Researcher: The target is a vacuole morphology and inheritance protein 14 domain-containing protein from Rozella allomycis, possibly just one domain: MASEQQVLFKNLSDKLYEKRKIAAIEVERSVKDMWQNRDIAKIKQTIEYLSQEFAFSVFPNSRNGGLIGLAAVAIAMGEVIS

The starting binder is a nanobody: QVKLQESGGGLVQPGESLTLSCAVSVRFFSFLTLGWYRQAPGKQREMVASISIGDDTTYLDSVKGRFTVSRDNTKNTVKLQMNSLKPEDTAIYYCNANRIRGGEEYDYWGQGTQVTVSS

Backbone model:
């Protein structure tokens, strides 16, 4: 049974732009929540997870999903760091 | 390679408790969905309890209030506390891990541990 978080990570690599866009927005929201809770370790784990399990894949859709996810992390961090 | 090793099964009397434990050998354990499934003789495997990446839990209706799933992301373990056991809970219990890698789902299973509740 897939959780909302599992669907999020699956959708980062989806063929449909709208699913990738929604997933990216949810990554941004999740990272902002982690920052608000001072969970820097989980932000780092999320970056490592997206890097190792997505962006370094030999499959183009997986690489794209990883890059979209990492860009969303960067956007979220830029918004919360004043 | 993801390896799952269950422990804690055994023979108990009705009303007693057992704790099942599953050690999961994997990187990024905190990004797995983990669960416990069971299969009784002559029946299909059924989901008993699941714990998501975000620690949300889901239970089979017949075990709600009696069973509790939990995870420890520092020890890479998932546990099933089984209270008020009934003969109908007799089954092989399997640990499951669901991994998202590159947008794909992968399911991994342990060998199972027998739980027998005497009638």
């Amino acid at each position: 049974m897939a959780s909302e978080q599992q669907v999020l990570f699956k959708n980062l690599s989806d063929k449909l732009y709208e699913k990738r866009k929604i997933a990216a927005i949810e990554v941004e929201r999740s990272v902002k929540d982690m920052w608000q809770n001072r969970d820097i370790a989980k932000i780092k784990q999320t970056i490592e997870y997206l890097s190792q399990e997505f962006a370094f894949s030999v499959f183009p859709n997986s690489r794209n999903g990883g890059l979209i996810g990492l860009a969303a992390v960067a956007i979220a961090m830029g918004e919360v760091i004043s | 390679q993801v390896k799952l090793q269950e422990s804690g099964g055994g023979l108990v009397q009705p009303g007693e408790s057992l704790t099942l434990s599953c050690a999961v050998s994997v990187r990024f354990f905190s990004f797995l969905t983990l669960g416990w499934y069971r299969q009784a003789p002559g029946k299909q495997r059924e989901m008993v309890a699941s714990i998501s990446i975000g620690d949300d839990t889901t239970y089979l209706d017949s075990v709600k209030g009696r069973f509790t799933v939990s995870r420890d992301n520092t020890k890479n373990t998932v546990k099933l506390q089984m209270n008020s056991l009934k003969p109908e809970d007799t089954a092989i219990y399997y640990c499951n891990a669901n991994r998202i890698r590159g947008g794909e789902e992968y399911d991994y299973w342990g060998q199972g541990t027998q739980v027998t509740v005497s009638s």

How does it sit?

Modeller: All structures and binding outcomes here are computed, with no assay behind them. Numbering is sequential along each chain. The binder meets a largely helical surface. In CDR1, Phe28 and Phe31 both lie against the target's Tyr49. In CDR2, Ile53 touches the target's Gln5 and Phe9. CDR3 forms salt bridges with the target's Lys10 and Glu53.

Researcher: The binder's Asn98, in CDR3, hydrogen-bonds to the target's Gln6. Is Asn98His predicted to weaken or strengthen the association?

Modeller: It strengthens it greatly in the prediction, and becomes the running best. His98 rests against the target's Met1 and Ala2, and its backbone bonds to Gln6. The ring probably gives the target's N-terminus a broader surface to settle on. Other contacts shift too: the binder's Phe31 and Thr33 gain hydrogen bonds to the target's Gln6 and Ser3 respectively, while Ile100 leaves the target's Phe9.

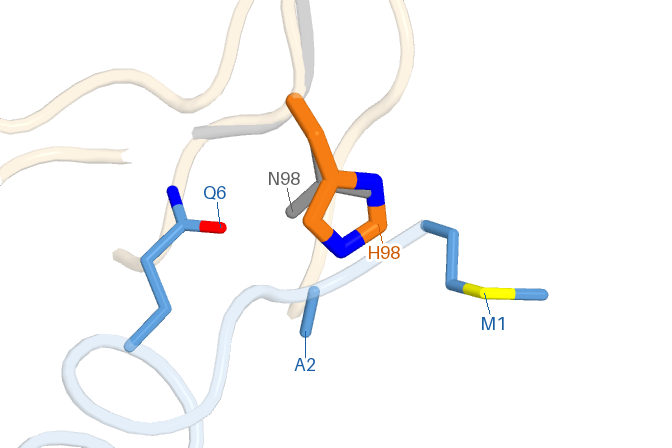
Asn98His beside the target's Met1, Ala2 and Gln6, with the old side chain gray, the new one orange and target residues blue. Only one of the repeated predictions is pictured each time, with dashes for its possible hydrogen bonds; the text follows the consensus of the predictions, so the two can differ.

Researcher: Gly54 grazes the target's Gln5. Arg99 forms a salt bridge with its Glu53, while the backbones of Gly102 and Gly103 bond to its Glu53 and Ser62 respectively. Does Gly54Glu/Arg99Ser/Gly102Phe/Gly103Arg bring stronger predicted binding than the running best?

Modeller: No, predicted binding weakens sharply, and no reliable pose emerges. Bulky replacements for the CDR3 glycines may distort the loop, but the mutations' effects cannot be separated.

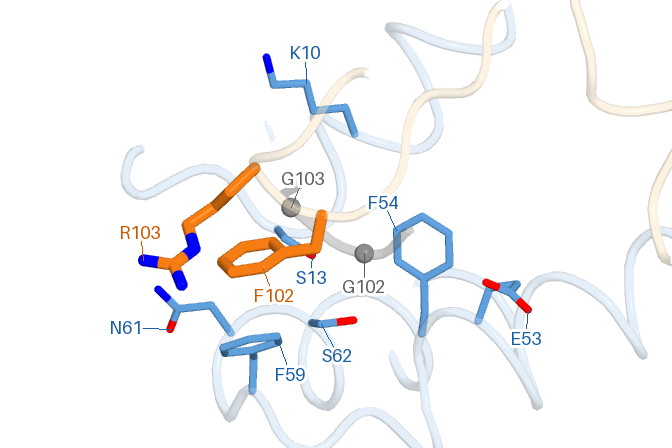
Gly102Phe and Gly103Arg near the target's Glu53, Phe59 and Ser62.

Researcher: Phe31 lies against the target's Phe9, Gln45, Thr46 and Tyr49. Ser52 brushes its Ser3, His98 holds its N-terminus, and Arg101 pairs with its Glu53. True or false: Phe31Ile/Ser52Asp/His98Gly/Arg101Tyr would favor modelled binding.

Modeller: False; it would strongly disfavor it, leaving the placement uncertain. Losing two rings and a salt bridge together is a plausible cause.

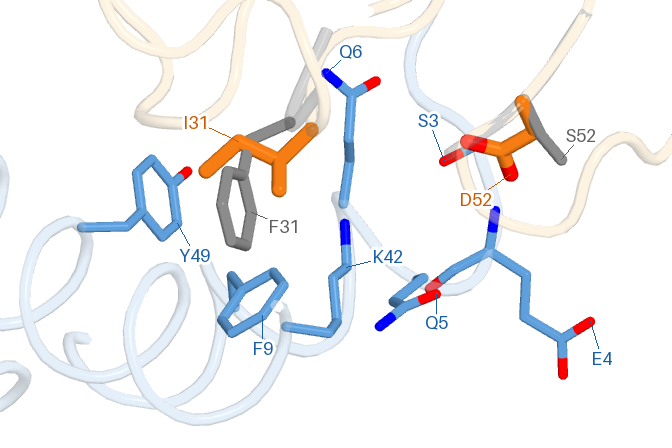
Phe31Ile and Ser52Asp laid onto the earlier pose, near the target's Ser3, Phe9 and Tyr49.

Researcher: Thr33 hydrogen-bonds to the target's Ser3 and Gln6, and Glu104 leans on its Phe59. Changing Phe31 and Ser52 as well, evaluate Phe31Tyr/Thr33Leu/Ser52Leu/Glu104Ile: better, worse or equivalent?

Modeller: A much worse binder by prediction, with no dependable pose. Leucine cannot make Thr33's side-chain hydrogen bonds, and tyrosine might crowd Phe31's site, though neither is tested alone.

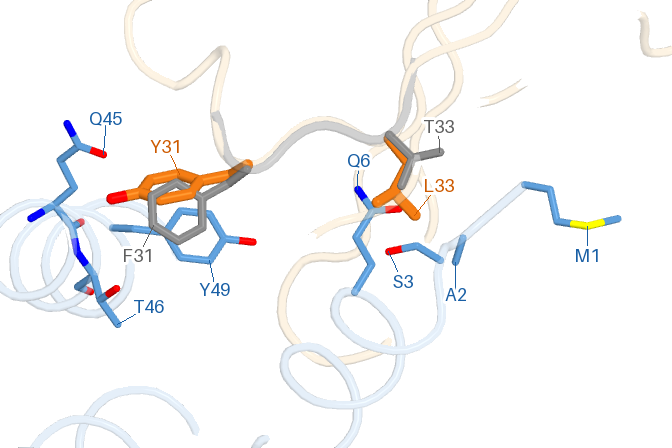
Phe31Tyr and Thr33Leu laid onto the earlier pose, near the target's Ser3, Gln6 and Tyr49.

Researcher: Gly102 bonds backbone to backbone with the target's Glu53. Does Gly102Ala make this a better binder?

Modeller: No, a far worse one in the model, which finds no convincing pose. Since only a methyl group is added, the loop probably needs either glycine's backbone freedom or its close approach to the target.

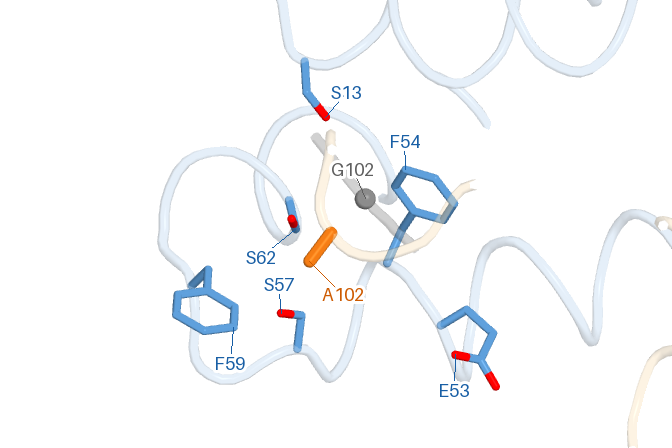
Gly102Ala near the target's Glu53, Phe54 and Ser62.

Researcher: Ile100, in CDR3, touches the target's Gln6 and Lys10, and its backbone bonds to Tyr49. Does Ile100Val weaken or strengthen the association?

Modeller: It is predicted to strengthen it, and joins His98 in the running best. Valine keeps the same contacts, so they don't explain the gain. Perhaps the shorter branched side chain fits more comfortably.

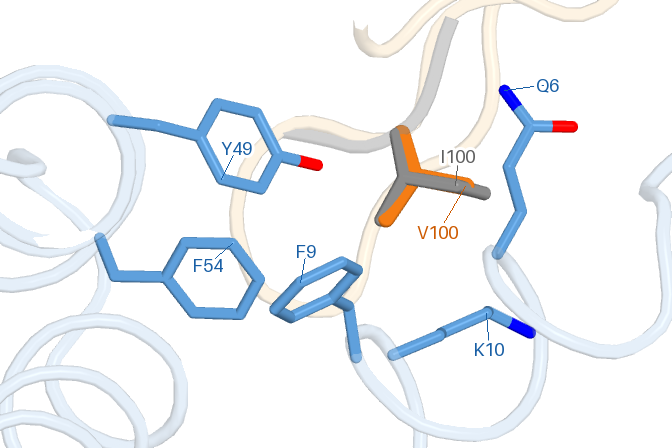
Ile100Val among the target's Gln6, Lys10 and Tyr49.

Researcher: Gly54, in CDR2, now has no lasting contact with the target. Does Gly54Ile bring stronger binding?

Modeller: No; predicted binding roughly matches the running best, which stays unchanged. Isoleucine finds no consistent partner either, presumably leaving its extra hydrophobic surface unused.

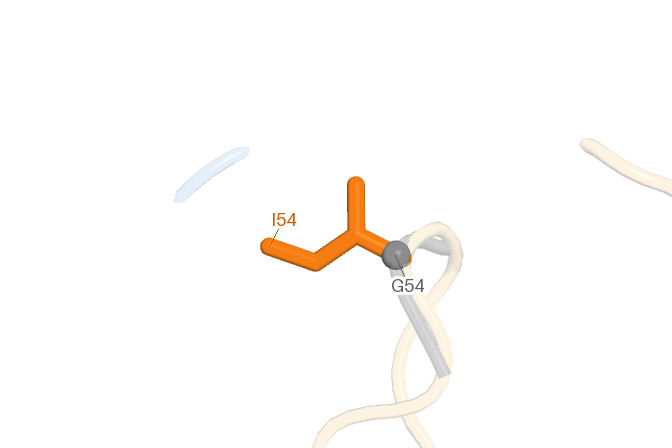
Gly54Ile, with no target residue near enough to draw.

Researcher: Phe28 lies across the target's Glu48, Tyr49, Gln52 and Glu53, and Ser30 hydrogen-bonds to its Gln45. Thr33 and His98 engage its N-terminal region. True or false: Phe28Tyr/Ser30Ala/Thr33Tyr/His98Ser would favor binding.

Modeller: False; it is expected to disfavor binding heavily, and the pose is unresolved. Removing Ser30's hydroxyl and His98's ring could contribute, as could crowding by the tyrosines.

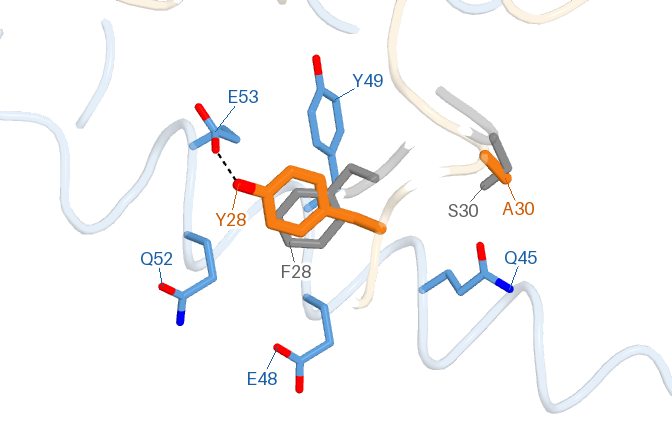
Phe28Tyr and Ser30Ala near the target's Gln45, Tyr49 and Gln52.

Researcher: Take Phe28 alone, on that same target patch from Glu48 to Glu53. Evaluate Phe28Leu: better, worse or equivalent?

Modeller: A much worse binder, as computed. Leucine still reaches the target's Glu48, Tyr49 and Glu53 but loses Gln52. Hydrophobicity alone seems insufficient: a broad, flat ring probably covers this stretch of helix better.

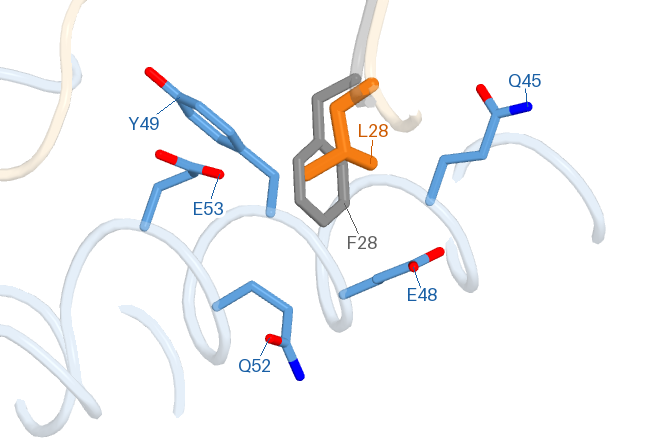
Phe28Leu against the target's Glu48, Tyr49, Gln52 and Glu53.

Researcher: Besides Phe28 on that patch, Ser30 bonds to the target's Gln45, Ser52 skims its Ser3, and His98 contacts its Met1, Ala2 and Gln6. Does Phe28Ile/Ser30Gly/Ser52Gln/His98Asn make a better binder?

Modeller: No, a far worse one by prediction, without a trustworthy pose. It reverses the helpful histidine mutation and removes Phe28's ring, either of which might be costly.

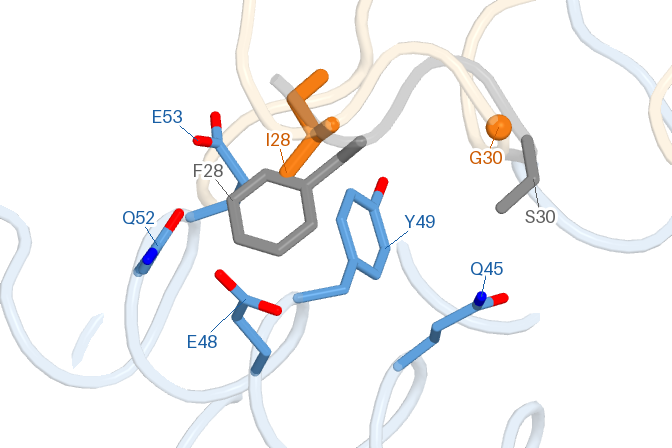
Phe28Ile and Ser30Gly near the target's Gln45, Tyr49 and Gln52.

Researcher: Glu105 forms a salt bridge with the target's Lys10. Ser30, Gly102 and Glu104 meet its Gln45, Glu53 and Phe59 respectively. Does Ser30Leu/Gly102Ile/Glu104Ile/Glu105Asp weaken or strengthen the association?

Modeller: It weakens the predicted association severely, and no clear pose remains. Given the alanine result, replacing Gly102 could be enough. The design therefore says little about whether the shorter aspartate can serve the target's Lys10.

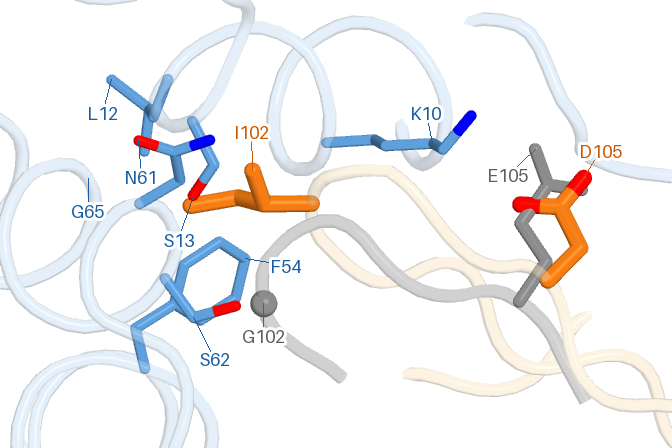
Gly102Ile and Glu105Asp laid onto the earlier pose, near the target's Lys10, Ser13 and Ser62.

Researcher: Phe28's ring covers the target's Tyr49 and its neighbours. Does the small, polar replacement Phe28Ser bring stronger binding?

Modeller: No, modelled binding weakens greatly. Serine only grazes the target's Glu53. The binder's Phe31 moves toward the vacated patch, meeting the target's Glu48, Gln52 and Glu53 but giving up Phe9, Gln45 and the bond to Gln6. This suggests that Phe28 also keeps CDR1 in register.

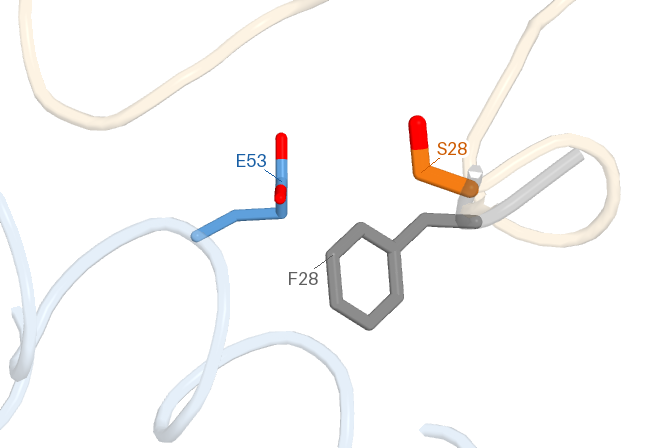
Phe28Ser near the target's Glu53, with the old binder laid onto the new pose.

Researcher: Thr33 hydrogen-bonds to the target's Ser3 and Gln6. True or false: Thr33His would favor binding.

Modeller: False; predicted binding is essentially unaffected, so threonine stays. Histidine touches the target's Met1, Ala2 and Ser3 and bonds to Ser3, as does the backbone of the binder's Ile53. The bond from position 33 to the target's Gln6 disappears, however, which may cancel those gains.

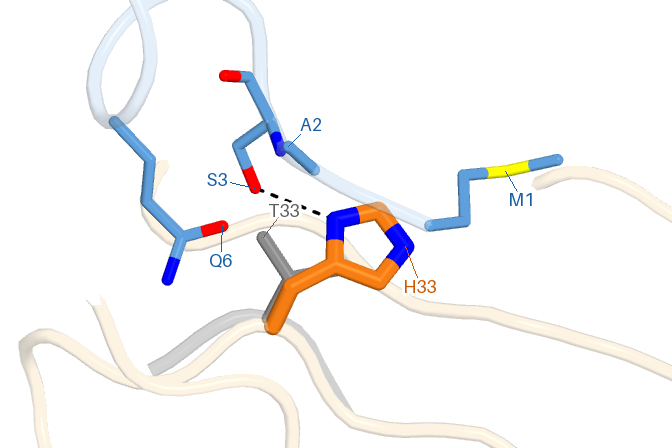
Thr33His beside the target's Met1, Ala2, Ser3 and Gln6.

Researcher: The binder's Ile53 now rests on the target's Gln5 and Gln6. Phe28 and Gly102 meet the target around Glu53, and Thr33 bonds to its Ser3 and Gln6. Evaluate Phe28Tyr/Thr33Arg/Ile53Ala/Gly102Asn: better, worse or equivalent?

Modeller: A much worse binder in the prediction, with no settled placement. Losing Gly102 is again a likely contributor, so this cannot tell us whether tyrosine alone would suit position 28.

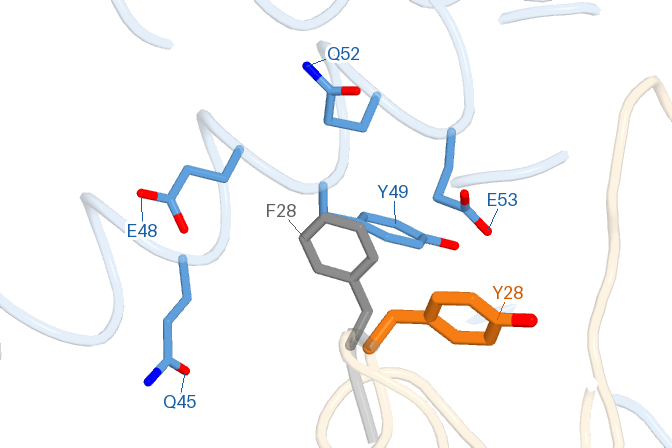
Phe28Tyr laid onto the earlier pose, near the target's Glu48, Tyr49 and Gln52.

Researcher: Ile53 touches the target's Gln5 and Gln6, while Gly54 has no regular partner. Arg99 pairs with the target's Glu53, and Gly103's backbone bonds to its Ser62. Does Ile53Met/Gly54Ile/Arg99Ser/Gly103Ala make a better binder?

Modeller: Yes, it does in the model, and all four mutations enter the running best. Met53 reaches the target's Gln5 and Phe9, Ile54 now meets Gln5, and Ala103 keeps the bond to Ser62. Ser99 gives up the salt bridge, but the binder's Arg27 forms one with the target's Glu53. Flexible methionine may suit the aromatic Phe9, although no single mutation can take the credit, and Gly54Ile alone was neutral.

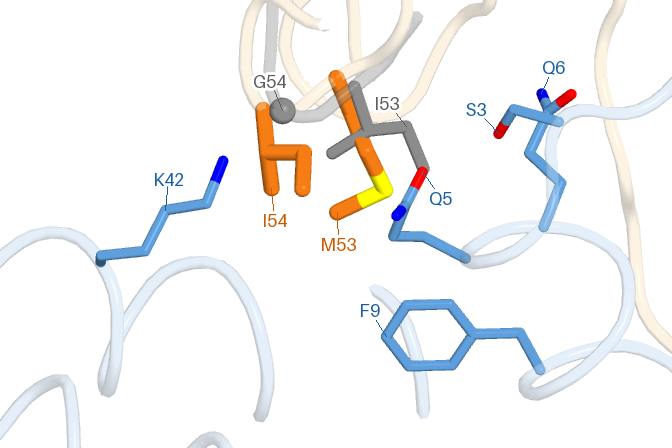
Ile53Met and Gly54Ile near the target's Gln5, Gln6 and Phe9.

Researcher: Ala103 bonds through its backbone to the target's Ser62. Does Ala103Leu weaken or strengthen the association?

Modeller: It is predicted to weaken it. Leucine keeps that bond and adds contact with the target's Ser13, so the contacts don't account for the decline. A large nonpolar group may sit poorly beside these serines.

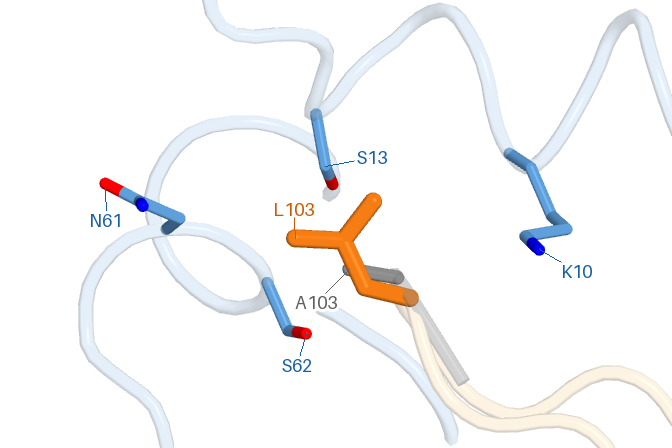
Ala103Leu near the target's Ser13 and Ser62.

Researcher: Phe31 nestles among the target's Phe9, Gln45, Thr46 and Tyr49, with a backbone bond to Gln6. Does Phe31Ile alone bring stronger binding?

Modeller: No, computed binding weakens substantially. Of those partners, isoleucine keeps only Tyr49. New hydrogen bonds from the binder's Tyr37 and Met53 to the target's Met1 and Lys42, respectively, suggest a shifted pose. The ring probably bridges the target's aromatic residues in a way isoleucine cannot.

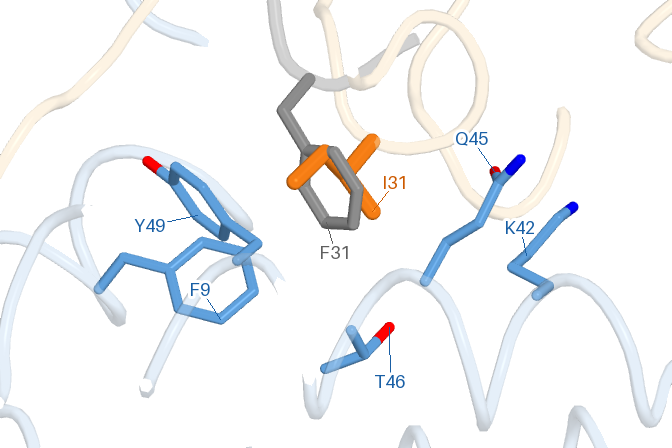
Phe31Ile near the target's Phe9, Gln45, Thr46 and Tyr49.

Researcher: Which design is best overall?

Modeller: The one carrying Ile53Met/Gly54Ile/His98, Ser99, Val100 and Ala103, which comes from adding Ile53Met/Gly54Ile/Arg99Ser/Gly103Ala to Asn98His/Ile100Val. Its interface is confidently modelled, and it is predicted to bind far better than the start: QVKLQESGGGLVQPGESLTLSCAVSVRFFSFLTLGWYRQAPGKQREMVASISMIDDTTYLDSVKGRFTVSRDNTKNTVKLQMNSLKPEDTAIYYCNAHSVRGAEEYDYWGQGTQVTVSS

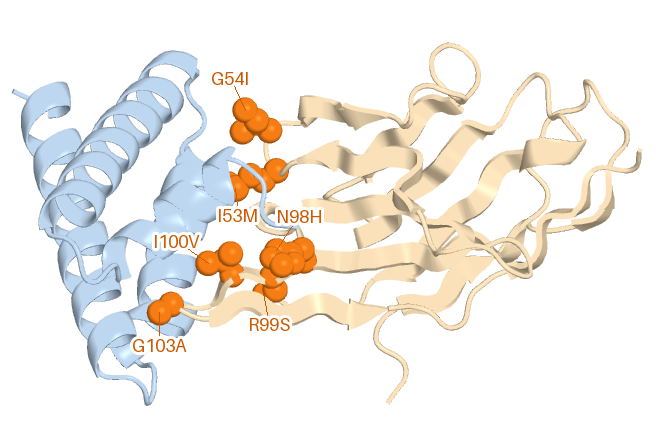
The final complex, with the target pale blue, the binder pale orange and side chains that differ from the start as orange spheres.

Researcher: What does this target want from a binder?

Modeller: The predictions favor phenylalanine at binder positions 28 and 31, covering the target's surface around Tyr49 and Phe9. They favor histidine at 98 against the target's N-terminus, valine over isoleucine at 100, and glycine at 102 for the backbone bond to the target's Glu53. Position 33 accepts threonine or histidine, both hydrogen-bonding to the target's Ser3.

Met53 and Ile54 are supported only as part of a group. The salt bridges from Arg27 and Arg101 to the target's Glu53, and from Glu105 to its Lys10, are present in the best model but untested individually.

The predictions argue against smaller, nonaromatic replacements for either phenylalanine, even a methyl group at 102, and leucine's bulk at 103.